Client: The target is zonular occludens toxin (Zot) from Paenibacillus: MIEVLTGLPGFGKTATAAKWSFNKMREGKVVYSNFPLKGAIPYHDPLQVLGRVKNALIVMDEAGILLDGLQMYNMPYEVFYELRQHRKDGVDLLLTAQSILDIAYPFRRLIQFENRITMKLANFVQVSVKDPQPAGQIFGKRLWYLNKWIFDVYRTDFKVKTPDYLGLNGLIDAEDMPEPDYEKWRREYEVLKQLMNEGLHLNGYDPARRLFVA

The starting minibinder is: SEAKQQAAQRVFDAVQRADREGFTDSDALLLEVAMIIEEYEDDVTEDEMDELIFFLNTLLDIYEDSLQ

The two are predicted to dock like this:
Amino acid sequence: MIEVLTGLPGFGKTATAAKWSFNKMREGKVVYSNFPLKGAIPYHDPLQVLGRVKNALIVMDEAGILLDGLQMYNMPYEVFYELRQHRKDGVDLLLTAQSILDIAYPFRRLIQFENRITMKLANFVQVSVKDPQPAGQIFGKRLWYLNKWIFDVYRTDFKVKTPDYLGLNGLIDAEDMPEPDYEKWRREYEVLKQLMNEGLHLNGYDPARRLFVA
Amino acid sequence: SEAKQQAAQRVFDAVQRADREGFTDSDALLLEVAMIIEEYEDDVTEDEMDELIFFLNTLLDIYEDSLQ
């Protein structure tokens, strides 16, 4: 899965990425991070991790700088080849950028979901999960809560340096775009039913009936 | 805890009302339920907050699927 978090400066992209990564670490996933994050394996240059790791989440802050259109001329072709096979290697990629358009087309076309931060209210962050295309369909909306402990596990003042990708060659052709996995965004009615049966007593809930009638 | 259960009930009631009324503005619904959860921020633990957010996001997934 290759996803991006987008939004304006100060909207909580890095903090949300840090919490996302920490949730994956609690599930037992190995995480590589290009910013200071407790429990993650650090990296500085995308070439240290792209095509070189398996069964991990790679978190790449400031992907609009690192995977910029000007930088792609310096990116080795092998990087693009390995990223097309990320599912076979068990690799997930989480990017952050102010705009998805800041990410070069060969990388942008591999992104399956854009998580656009549309609102920040105190410690709450509202995200629209959408098709990465400019007028793409919104698949759903999510709320994130930026717990106080998140700000103890990562650094917000870290600056990402522009890498030198000597030897970048050819562009990836458009027909190799992966299809979005829309079924991952479906919620199993059984998950909510299980949550209600295990700890919540809700008036108006009937486990024998559909949750919503429409 | 009682605070967690009360917050979850209010969130459920809000989403259920939106469904019954055919309300389709999911941005307005999300703002409403975020404000509800905010009222309990000081009354719940960090783990309970994460549970409420997970509950809300699961509920929104089911609700958004029902709009189609």

Consultant: Every structure and binding outcome here is a computed prediction, with no experimental measurement behind it.

Client: What happens with tryptophan in place of the binder's Asp19 and histidine in place of Glu46?

Consultant: Predicted affinity decreases. In the parent, the best design so far, Asp19 lies against target Phe212, while Glu46 hydrogen-bonds to target Asn147 and touches Trp149. The candidate cannot be placed reliably, and neither edit can be singled out.

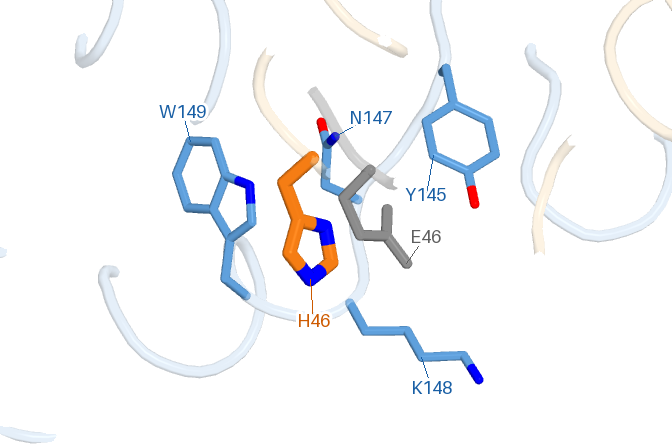
Histidine in place of Glu46, with the old side chain gray, the new orange, and target Tyr145, Asn147, Lys148 and Trp149 blue. Each close-up shows one of several predicted models, with close polar atoms joined by dashes; the discussion ignores those that don't recur across predictions.

Client: And arginine in place of Leu30?

Consultant: This candidate is predicted to bind more weakly. Leu30 rests on target strand residues Gln126 and Leu143. Arginine's position is uncertain, but a long, charged side chain probably suits that partly nonpolar surface poorly.

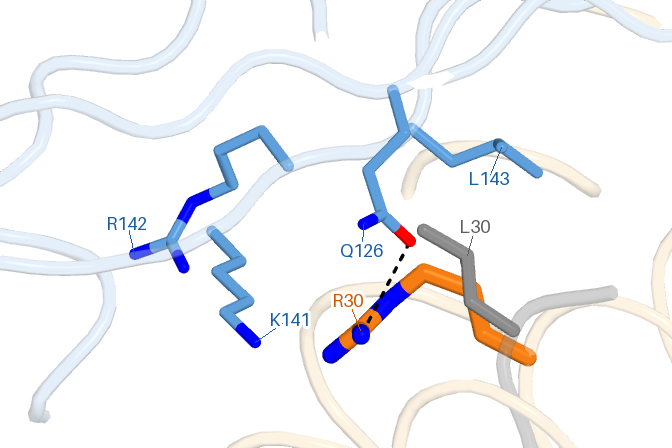
Arginine in place of Leu30, near target Gln126 and Leu143.

Client: What about isoleucine in place of Gln9?

Consultant: Predicted affinity increases, making this the parent. Gln9, in the first helix, leans on target Leu202; isoleucine only grazes it and Asn203. The binder shifts, its Lys4 taking over from Val15 and Asp19 against target Phe212, and its Ile62 reaching target Lys193. Isoleucine's own contacts don't explain the gain.

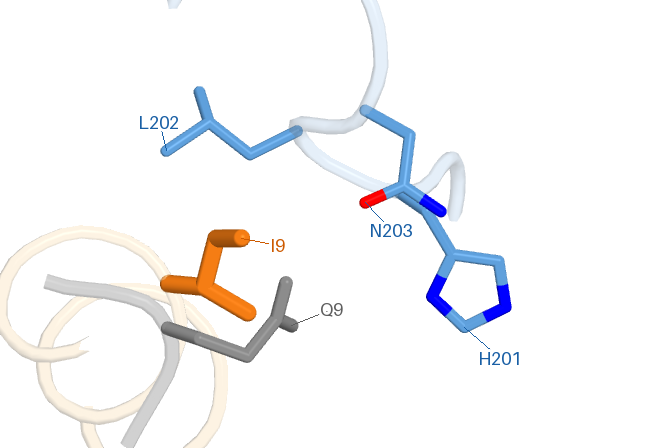
Isoleucine in place of Gln9, near target Leu202 and Asn203.

Client: Leucine in place of Val15, with aspartate in place of Leu60?

Consultant: Predicted affinity decreases sharply, and the binding arrangement becomes uncertain. Val15 only brushes target Met196, and Leu60 target Lys141 and Arg142. Such light contacts explain little, though a charge at position 60 might disturb the binder's own packing.

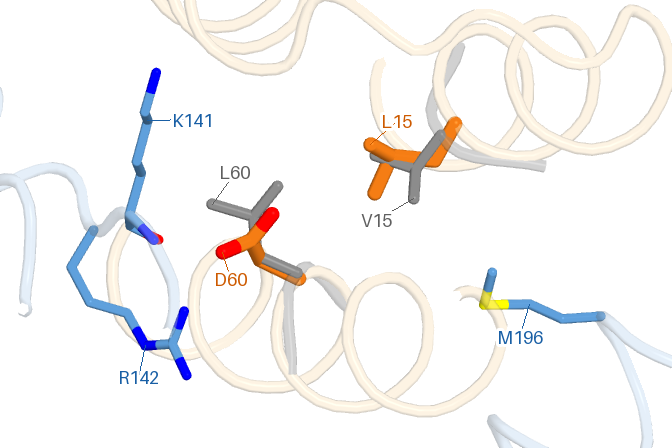
Aspartate in place of Leu60 and leucine in place of Val15, overlaid on the parent's pose near target Lys141, Arg142 and Met196.

Client: How about methionine in place of Ile62 and lysine in place of Glu64?

Consultant: The pair is predicted to bind more weakly. Methionine gives up Ile62's packing against target Tyr189, Leu192, Lys193 and Met196. Glu64 forms a salt bridge with target Arg142 and bonds to Lys141's backbone, whereas lysine merely skims target Phe139, perhaps repelled by the arginine. Either loss could matter.

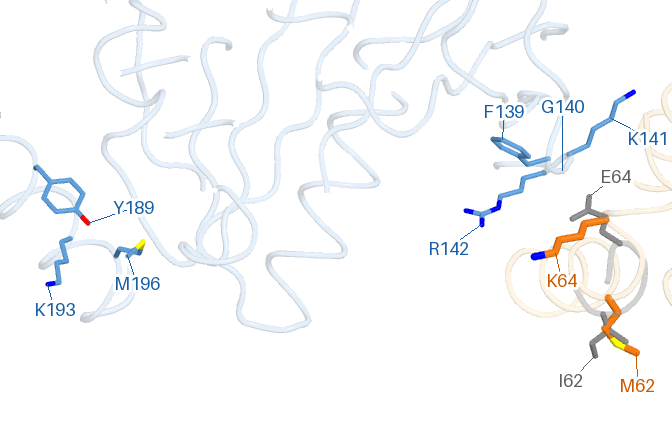
Lysine in place of Glu64 and methionine in place of Ile62, near target Phe139, Arg142, Tyr189 and Met196.

Client: Leucine in place of Ile37, plus methionine in place of Ile53?

Consultant: This candidate is predicted to bind more tightly, and both edits carry forward. Leucine keeps the contact with target Phe124. Methionine retains target Phe124, Leu143 and Tyr145 and adds Trp144. The binder resettles, losing first-helix contacts while its Leu31 meets target Met119, and its Ala34 and Met35 meet target Leu121. Broader nonpolar coverage of the strands may explain the joint effect.

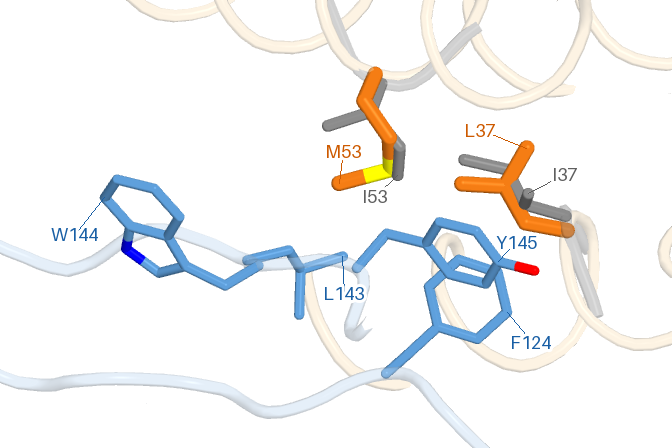
Methionine in place of Ile53 and leucine in place of Ile37, near target Phe124 and Trp144, with the old binder overlaid on the new pose.

Client: What about prolines in place of Glu46 and Asp47?

Consultant: Predicted affinity decreases. In this parent, Glu46 hydrogen-bonds to target Tyr145 and Lys148's backbone; Asp47 has no lasting target partner, nor does either proline. Lost bonds or an altered third helix could be responsible.

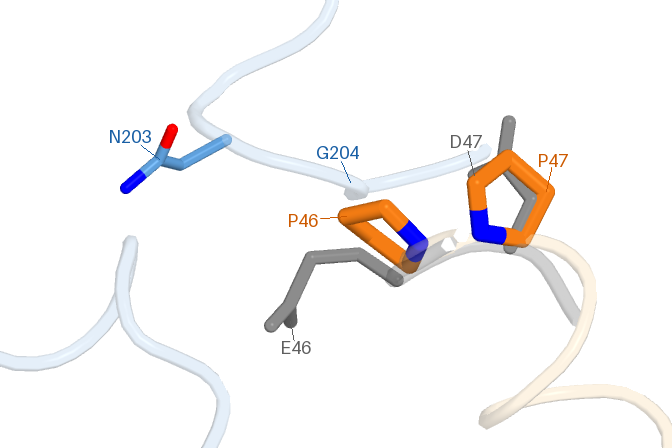
Prolines in place of Glu46 and Asp47, with target Asn203 and Gly204 and the old binder overlaid on the new pose.

Client: Glycine in place of Met49 and tyrosine in place of Glu64?

Consultant: That candidate is predicted to bind far more weakly, with no dependable placement. Met49 nestles against target Phe124 and Tyr145, and Glu64 pairs with target Arg142. Glycine lacks a side chain and tyrosine lacks the charge, so both interactions probably suffer.

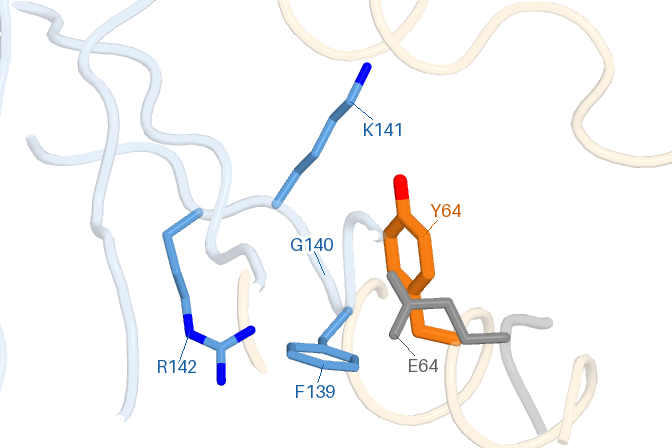
Tyrosine in place of Glu64, near target Lys141 and Arg142.

Client: And tyrosine in place of Ser26, with threonine in place of Met35?

Consultant: Predicted affinity is about unchanged, so the parent stays. Ser26 hydrogen-bonds to target Lys141; tyrosine lies along that lysine, bonding to its backbone and to target Arg142. Threonine loses most of Met35's contact with target Leu121. The effects may cancel, or both may be small.

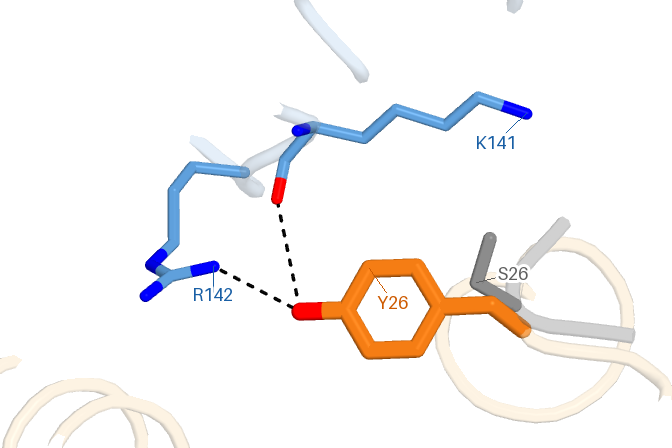
Tyrosine in place of Ser26, near target Lys141 and Arg142.

Client: Histidine in place of Val33 and leucine in place of Asp50?

Consultant: There is a large decrease in predicted affinity. Val33 sits against target Leu143, and Asp50 hydrogen-bonds to target Asn147. The new contacts are unclear, but histidine may crowd a nonpolar spot, and leucine's side chain cannot hydrogen-bond.

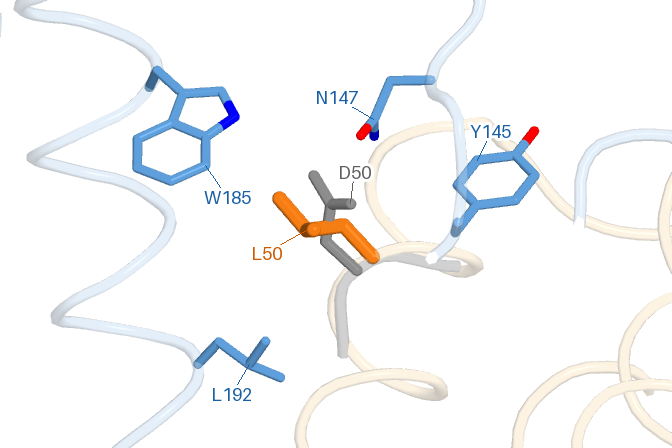
Leucine in place of Asp50, overlaid on the parent's pose near target Tyr145 and Asn147.

Client: What of leucine in place of Phe55 and glutamine in place of Asp61?

Consultant: Predicted affinity holds roughly steady, and neither edit is kept. Neither side chain at 55 consistently meets the target. Glutamine replaces Asp61's salt bridge to target Arg142 with a hydrogen bond, suggesting that a neutral polar partner suffices.

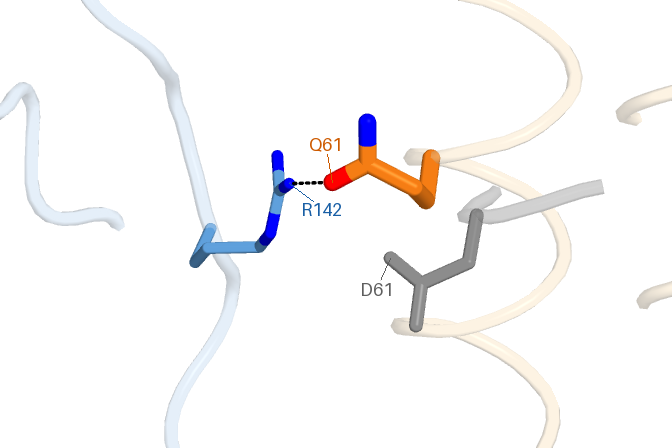
Glutamine in place of Asp61, near target Arg142.

Client: Tyrosine in place of Asp27, with glycine in place of Val33?

Consultant: Predicted affinity decreases greatly, leaving no trustworthy arrangement. Asp27 hydrogen-bonds to target Gln126 and pairs with Lys141's charge. Tyrosine cannot form that salt bridge, while glycine removes the side chain facing target Leu143 and may loosen the helix.

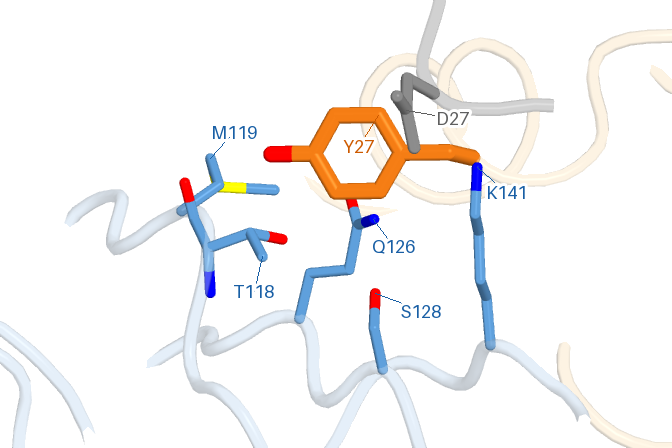
Tyrosine in place of Asp27, overlaid on the parent's pose near target Gln126 and Lys141.

Client: Serine in place of Leu30 and arginine in place of Glu46?

Consultant: This one is predicted to bind much more weakly, and its placement is unresolved. Serine is probably too small and polar to cover target Gln126 and Lys141 through Leu143 as leucine does. Arginine brings positive charge where Glu46 bonds to target Tyr145 and Lys148's backbone.

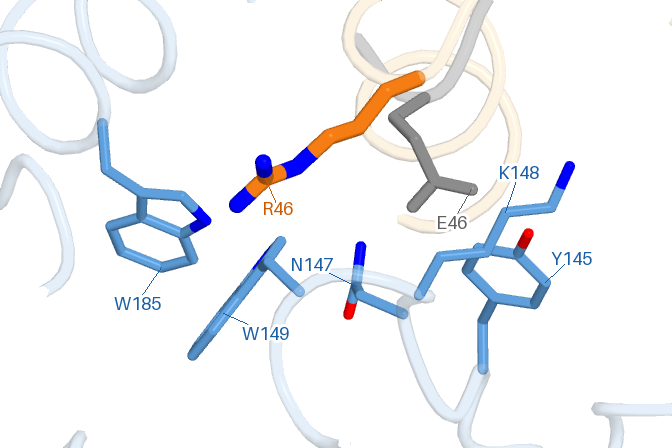
Arginine in place of Glu46, overlaid on the parent's pose near target Tyr145 and Lys148.

Client: How about valine in place of Asp27 and asparagine in place of Leu60?

Consultant: Predicted affinity decreases steeply. Valine touches target Lys141 but forfeits the salt bridge and the bond to target Gln126. Asparagine trades leucine's contact with target Arg142 for a bond to Lys141's backbone. The binder moves, and its Ser26 and Glu46 lose hydrogen bonds, losses that apparently outweigh the new contacts.

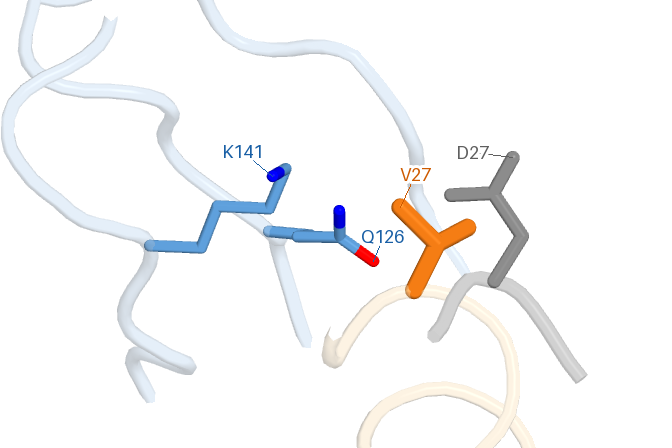
Valine in place of Asp27, near target Gln126 and Lys141, with the old binder overlaid on the new pose.

Client: Tryptophan in place of Met49 and glutamine in place of Glu64?

Consultant: The candidate is predicted to bind far more weakly, with its contacts in doubt. Tryptophan may be too bulky for methionine's space beside target Phe124 and Tyr145, and glutamine removes the charge that pairs with target Arg142.

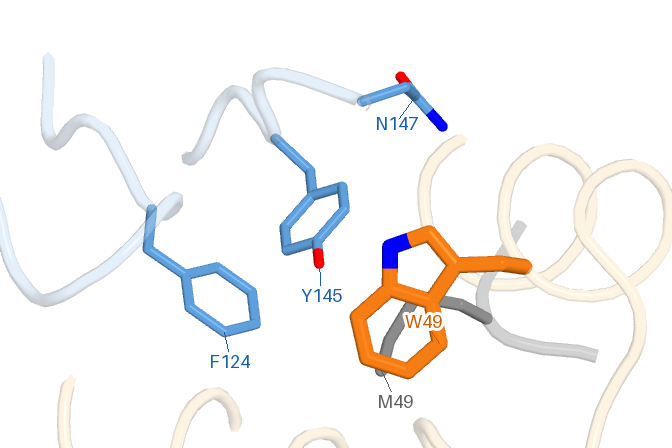
Tryptophan in place of Met49, near target Phe124 and Tyr145.

Client: And isoleucine in place of Asp19, with valine in place of Met53?

Consultant: Predicted affinity increases, and both edits are kept. Position 19 has no persistent target contact before or after. Valine only brushes target Phe124, Leu143, Trp144 and Tyr145, which methionine presses against. As the binder shifts, its Asp50 gains a salt bridge with target Lys19, and its Asn57 bonds to target Leu143's backbone. The smaller side chain may permit this seating, but the edits' contributions cannot be separated.

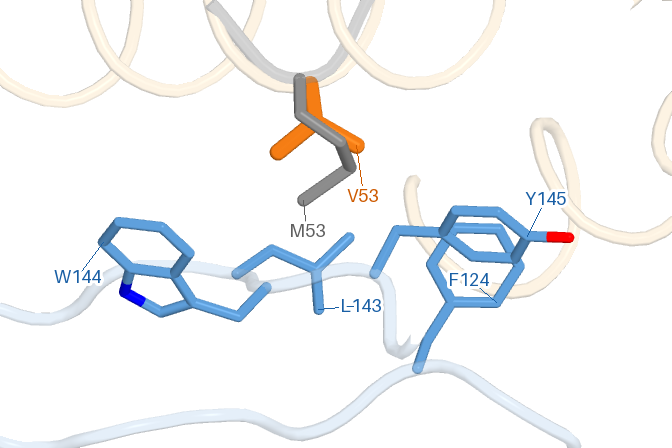
Valine in place of Met53, near target Phe124, Leu143 and Tyr145, with the old binder overlaid on the new pose.

Client: Which design is best overall?

Consultant: That candidate, which is predicted to bind far more tightly than the start. It carries Ile9, Ile19, Leu37 and Val53: SEAKQQAAIRVFDAVQRAIREGFTDSDALLLEVAMILEEYEDDVTEDEMDELVFFLNTLLDIYEDSLQ

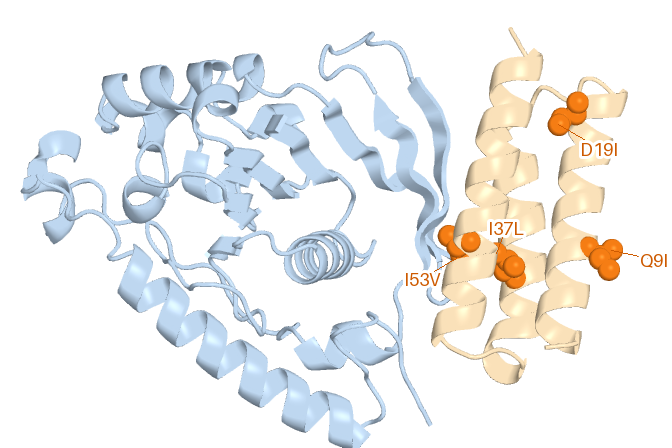
The final complex, target pale blue and binder pale orange, with side chains that differ from the start as orange spheres.

Client: So what does this target want from a binder?

Consultant: The predictions favor the binder's second and third helices lying across the target's strands. Medium-sized nonpolar side chains suit the center: binder Leu37 and Met49 on target Phe124, Leu56 on target Leu143, and Leu30 along target Gln126, Lys141 and Arg142. Valine is enough at binder position 53.

Around that patch they favor acidic binder residues: Asp27 for target Lys141, Asp50 for Lys19, Glu64 for Arg142, and Glu46 for Asn147 and Lys148's backbone. Binder Glu41 and Asn57 add hydrogen bonds, and position 61 appears to tolerate glutamine.

They disfavor arginine at binder position 30. On the less certain evidence of paired edits, they also disfavor removing the acids at 27, 46, 50 or 64, glycine or bulky rings at 33 and 49, and polar side chains at 60.